# Minibinder variants against a *Brachymonas denitrificans* protein

The target was the phospholipid transport system transporter-binding protein from *Brachymonas denitrificans*.

Target sequence: MTTREPSAGSTPVISLALPARLDATNAGTVTQALMARLREGGQGQQAQVDASALQSFDSSALATLLALQRQAMERGASLHLHAAPLRLVELARLYGVHELLLPAPAAQPA

Starting binder sequence: SSERYKRLFREAFEALDPLLKEMFKGPRKFAESEEASEEYVRGAFYTLLHILAISYGLTDLIDPNIEKMSEDELEEIKEKIVKRIKEMRQ

A model of the two together, with the target as the first chain:
Amino acid sequence: MTTREPSAGSTPVISLALPARLDATNAGTVTQALMARLREGGQGQQAQVDASALQSFDSSALATLLALQRQAMERGASLHLHAAPLRLVELARLYGVHELLLPAPAAQPA
Amino acid sequence: SSERYKRLFREAFEALDPLLKEMFKGPRKFAESEEASEEYVRGAFYTLLHILAISYGLTDLIDPNIEKMSEDELEEIKEKIVKRIKEMRQ
Repeated sequence: MTTREPSAGSTPVISLALPARLDATNAGTVTQALMARLREGGQGQQAQVDASALQSFDSSALATLLALQRQAMERGASLHLHAAPLRLVELARLYGVHELLLPAPAAQPA
Repeated sequence: SSERYKRLFREAFEALDPLLKEMFKGPRKFAESEEASEEYVRGAFYTLLHILAISYGLTDLIDPNIEKMSEDELEEIKEKIVKRIKEMRQ
């Protein structure tokens, strides 16, 4: 008799996808949903925010990302921002939060 | 005015929880420097208001047009958010 093991997929990076629109009208709802996903992960489980679909946003998008980063830090995890649109990076730099969102290594192309 | 936004930023910063305060120490120091433009400080203040509202479930207090609002209207919103946060912490 062969004992079946459950899937071991619970250790991979948690992927948190941003919607195409993220602005003041929906940032609260989006953030709460993504934070709930993060809470369902294990303590210290790494997370990635996938911004590839993001097309329309304002400064509340930065706040969503920072709130997620805060929660990841509280849970002993890191949060990686993937595929950030150039305009989002520029907005983060303009408002002085670039280093909080992208503390990653050098050479992300503008 | 730049000095007004610096005061508003500082007051909102003081309402942050300890972890967010640690995260924002660097941005606060830069925002108070001579190199920070009014546009920069205003944007950082907007971001801080959104973080407070999101963190405490108060996003209904944030107007989608916040970036178009007057300094007086922005101060009123900041006061409402900070007051609600203090009430929630009691």

All structures were predicted, and every outcome came from comparing those computed interfaces, with nothing measured.

## 1. Candidate I51W

The I51W variant was expected to bind less tightly than the starting design, which remained the reference. Ile51, in the binder's third helix, had rested against target Ala63 and Leu66, whereas the tryptophan variant could not be placed with confidence. The indole ring was probably too bulky for a spot that suited isoleucine.

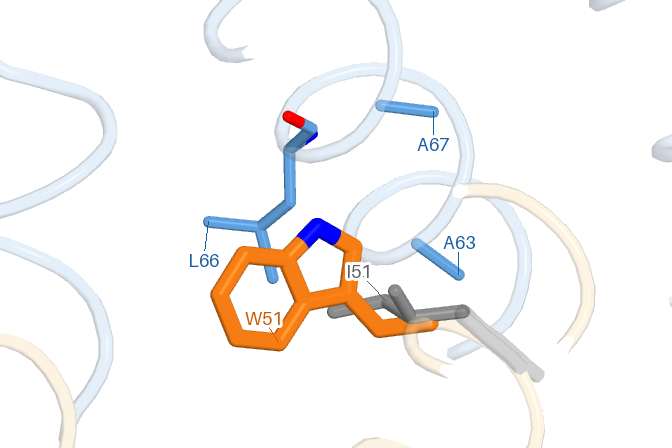
I51W beside target Ala63, Leu66 and Ala67, with the old side chain in gray, the new one in orange and target residues in blue. Here and below, any dashes link polar atoms that lie close in one sampled model; the text counts only contacts that most of the models share.

## 2. Candidate D17P

The predicted effect of D17P was a large drop in target engagement. Asp17, in a binder loop, had lain against target Arg70 and formed a salt bridge with it. The variant gave no reliable bound arrangement, plausibly because proline both removed the negative charge and constrained the backbone.

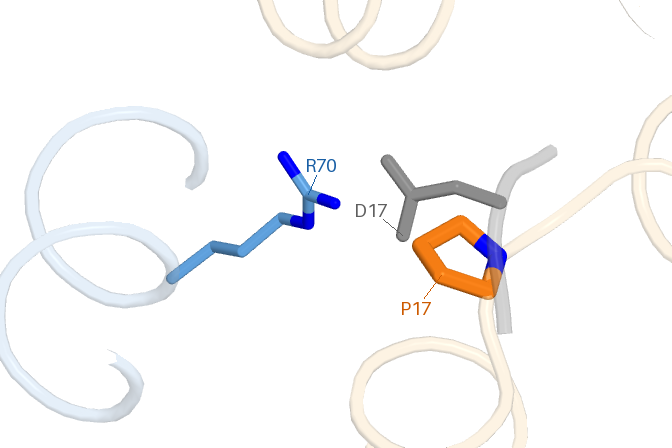
D17P shown with target Arg70.

## 3. Candidate T47K

The T47K variant showed sharply reduced binding in the prediction. Binder Thr47, in helix 3, had only grazed target Ser59, Leu62, Ala63, Leu66, Tyr95 and Val97. With lysine, the binder's placement became uncertain. This patch was largely nonpolar, so the cost of burying a charge there was a likely cause.

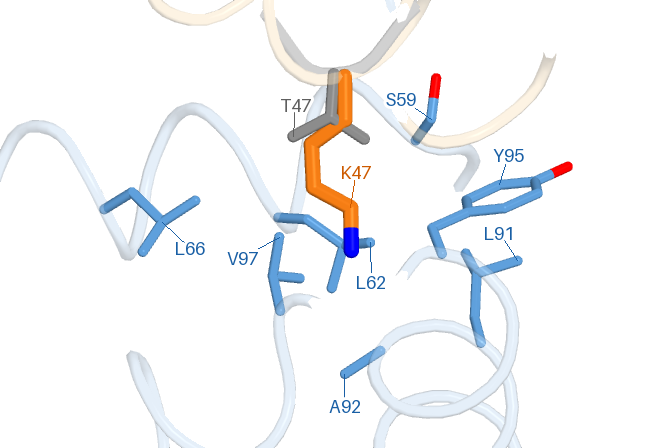
T47K laid onto the reference pose, among target Ser59, Leu62, Leu66, Leu91, Ala92, Tyr95 and Val97.

## 4. Candidate F30V

F30V was flagged by the prediction as probably tighter than the reference, and was carried forward. Neither phenylalanine nor valine at this position in binder helix 2 kept a steady contact with the target, and binder Pro27 lost its contact with target Leu100. The contacts did not explain the gain.

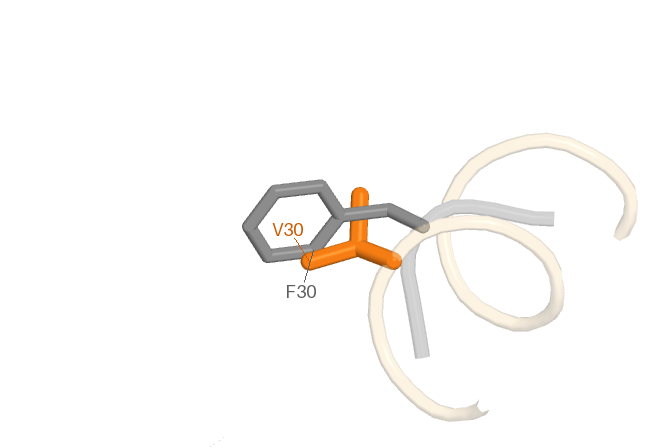
F30V, with no target residue near enough to be drawn.

## 5. Candidate I54V

Introducing I54V into the F30V reference greatly decreased its predicted affinity. Binder Ile54, in helix 3, had spanned target Thr31 and Ala63, but valine reached only Thr31. Both side chains are nonpolar and β-branched, which suggested that the reach of isoleucine's one extra carbon mattered.

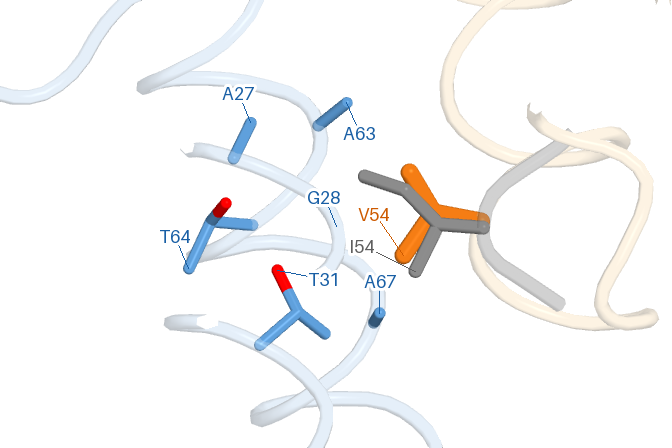
I54V with target Thr31, Ala63 and their neighbours.

## 6. Candidate H50N

The H50N variant was expected to hold the target less tightly than the reference. Binder His50, in helix 3, had sat against target Ser59 and Ser60, while asparagine made a hydrogen bond to Ser59 instead. Binder Leu19 and Pro64 also lost their contacts with target Met73 and Thr25, respectively. The new bond apparently did not make up for the lost packing.

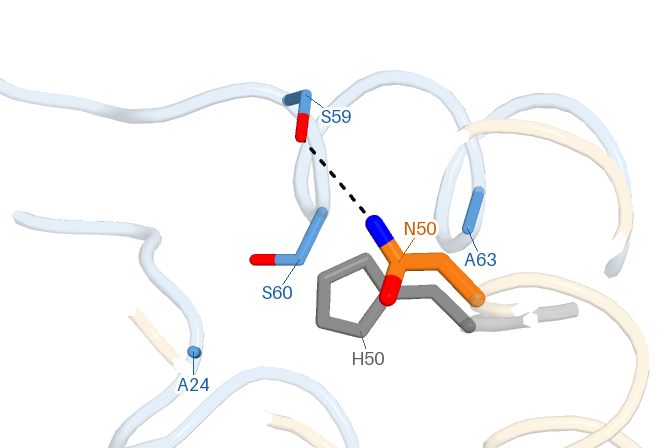
H50N near target Ala24, Ser59, Ser60 and Ala63.

## 7. Candidate H50S

With H50S, computed target engagement fell far below that of the reference. Serine gave up the histidine's contacts with target Ser59 and Ser60 and merely brushed Ala63. Taken with the milder loss for asparagine, this suggested that the position needed enough bulk to cover the two target serines, and that polarity alone was insufficient.

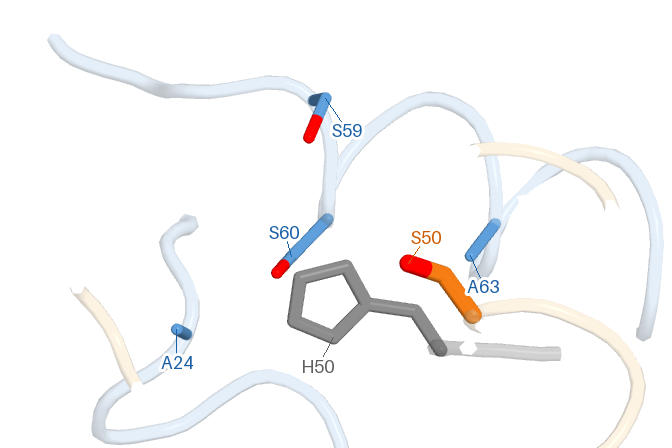
H50S near target Ala24, Ser59, Ser60 and Ala63.

## 8. Candidate I54T

The I54T variant showed much weaker predicted binding. Where binder Ile54 had bridged target Thr31 and Ala63, threonine yielded no trustworthy complex. Threonine is as short as valine and more polar, so both results at this position pointed to a need for a longer hydrophobic side chain.

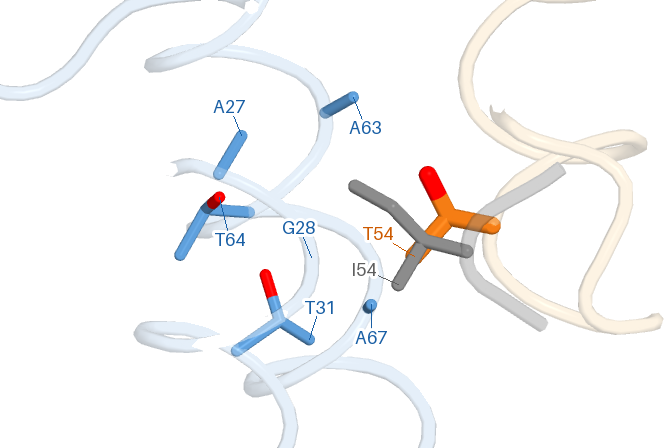
I54T with target Thr31, Ala63 and their neighbours.

## 9. Candidate T47L

T47L came out of the modelling as probably tighter, and F30V/T47L became the reference. In place of threonine's glancing contacts, leucine settled against target Leu62, Ala63 and Tyr95, and binder Ala44 also gained a contact with Tyr95. Binder Phe24, Glu39 and Tyr40 lost contacts with target Val97, Leu94 and Gly96, respectively. Filling the nonpolar patch seemed to outweigh those losses, consistent with lysine's poor showing at the same position.

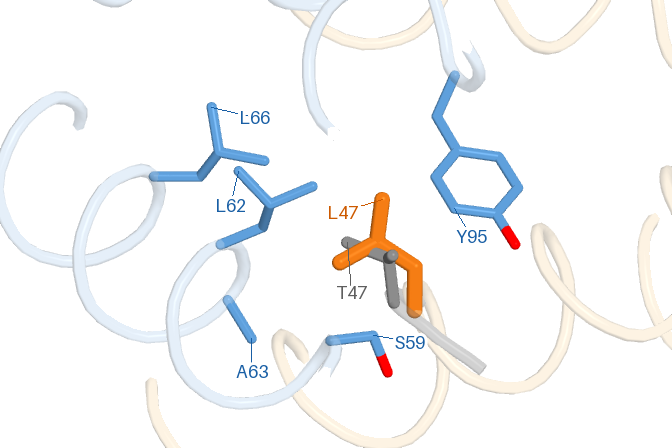
T47L among target Ser59, Leu62, Ala63, Leu66 and Tyr95.

## 10. Candidate L19I

Introducing L19I left the predicted affinity about the same, and the mutation was not kept. Binder Leu19, in helix 2, had touched target Arg70 and Met73. Isoleucine retained both and added Glu74. These long, flexible target side chains appeared to accommodate either isomer, with no evident benefit from the added contact.

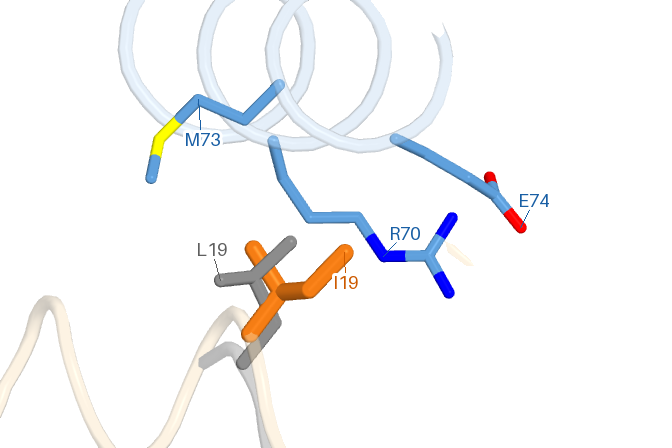
L19I beside target Arg70, Met73 and Glu74.

## 11. Candidate D17W

The D17W variant was expected to bind far less tightly than the reference. Tryptophan lay against target Arg70 but could not reproduce the aspartate's salt bridge. Binder Met23 also came away from target Leu66 and Arg70, although binder Phe24 regained target Val97. As with proline, the result suggested that the negative charge at position 17 was important.

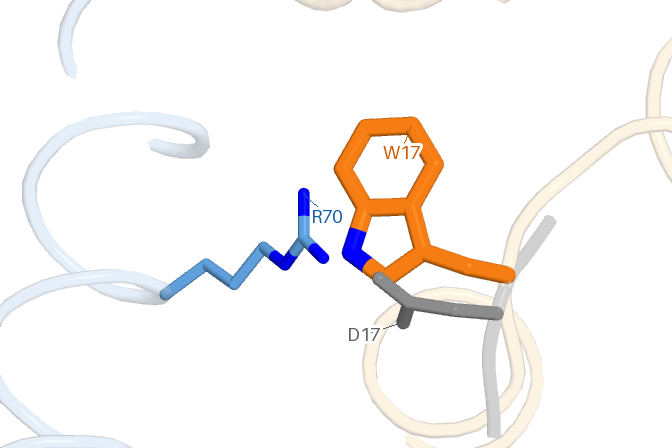
D17W shown with target Arg70.

## 12. Candidate G43L

The modelled effect of G43L was a steep reduction in target engagement. Binder Gly43, in helix 3, had just skimmed target Tyr95, and leucine made fuller contact with it. That contact alone did not account for the loss. One possibility was that glycine let the helix approach the tyrosine closely and leucine crowded it.

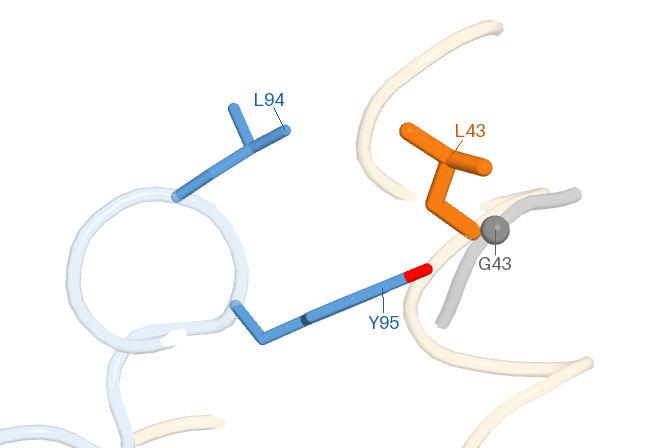
G43L beside target Leu94 and Tyr95.

## 13. Candidate F24L

The F24L variant showed improved predicted binding, making F24L/F30V/T47L the reference. Binder Phe24, in helix 2, had leaned on target Leu66, whereas leucine only lightly touched Leu66 and Val97. Elsewhere, binder Pro64 gained a contact with target Ala24. The smaller side chain may have let the binder seat better overall, though the local contacts gave no clear reason.

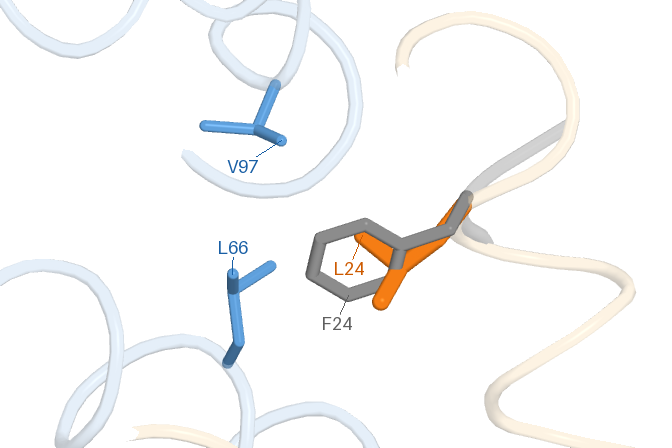
F24L beside target Leu66 and Val97.

## 14. Candidate Y46I

The prediction marked Y46I as probably tighter, and the mutation joined the reference. Binder Tyr46, in helix 3, had made no consistent contact with the target, and isoleucine only just reached target Ser59. The contact between binder Pro64 and target Ala24 disappeared again. These small changes left the improvement unexplained.

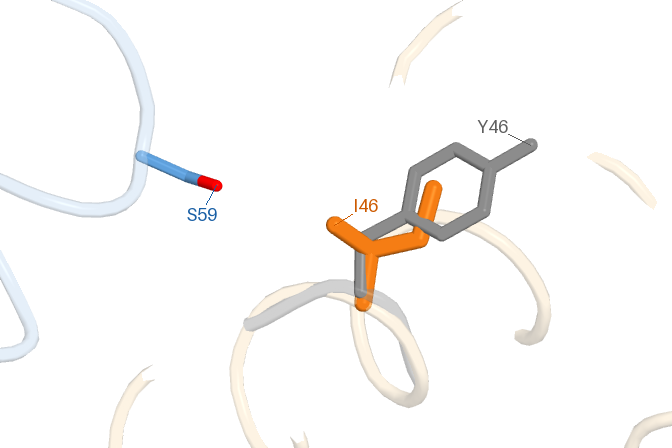
Y46I shown with target Ser59.

## 15. Candidate L20Y

Introducing L20Y made little difference to the computed affinity, so the reference kept leucine. Binder Leu20, in helix 2, had rested on target Arg70. Tyrosine preserved that contact, reached target Leu66 and formed a hydrogen bond to the backbone of target Ala67. Binder Asp17, however, stopped packing against Arg70, and the gains and the loss may have cancelled.

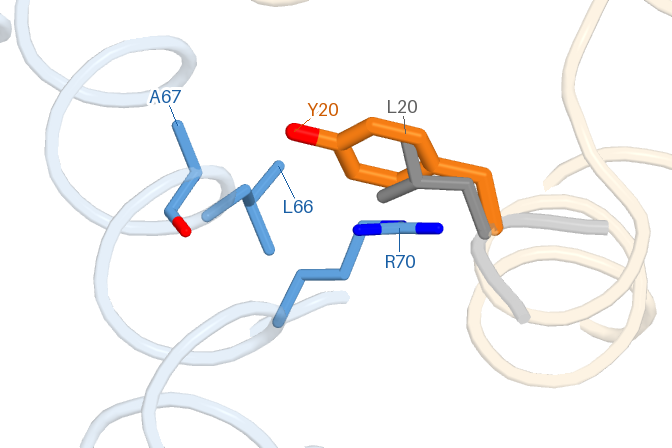
L20Y beside target Leu66, Ala67 and Arg70.

## 16. Candidate P64H

The P64H variant was expected to bind about as well as the reference and was not carried forward. Proline and histidine at this binder loop position both lay against target Thr25, suggesting that either ring could supply the contact.

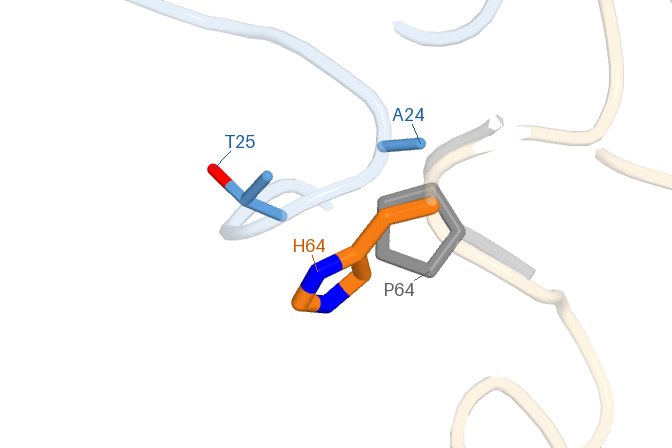
P64H near target Ala24 and Thr25.

## The highest-ranked design

The best design carried F24L/F30V/Y46I/T47L. It ranked far above the starting design in predicted binding, and its interface was modelled with confidence.

Final binder sequence: SSERYKRLFREAFEALDPLLKEMLKGPRKVAESEEASEEYVRGAFILLLHILAISYGLTDLIDPNIEKMSEDELEEIKEKIVKRIKEMRQ

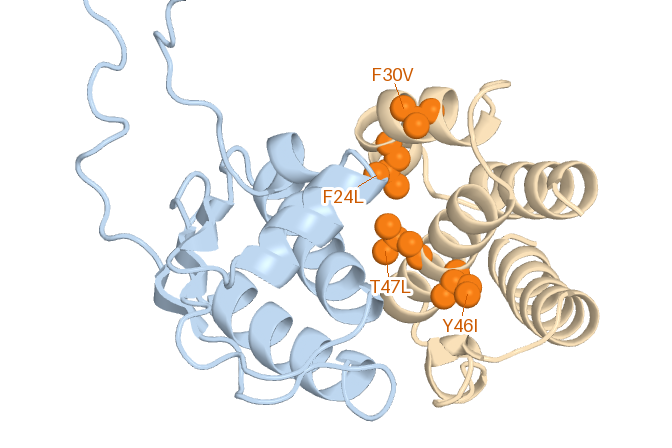
The whole final complex, with the target in pale blue, the binder in pale orange and the side chains changed by F24L/F30V/Y46I/T47L as orange spheres.

## What this target wants from a binder

The predictions favored aliphatic side chains of closely matched size along binder helix 3. Leu47 filled the patch around target Leu62, Ala63 and Tyr95, Ile51 covered target Ala63 and Leu66, and Ile54 linked target Thr31 and Ala63. Histidine was preferred at binder position 50, next to target Ser60. Glycine was preferred over leucine at position 43, where neighbouring binder Tyr40 and Ala44 met target Tyr95.

Around target Arg70, the predictions favored an acidic residue at binder position 17, accompanied by nonpolar contacts from Leu19, Leu20 and Met23. The final model also held hydrogen bonds from binder Tyr40 to the backbone of target Leu94 and from binder Glu67 to target Ser59, though no mutation tested them. Smaller aliphatic residues outranked the aromatics at binder positions 24, 30 and 46 despite little or no target contact. Positions 19, 20 and 64 each tolerated the one alternative tried.

The changes to avoid, according to the predictions, were removing the acid at binder position 17, placing a positive charge at 47, adding bulk at 43 or 51, and shortening the side chain at 50 or 54.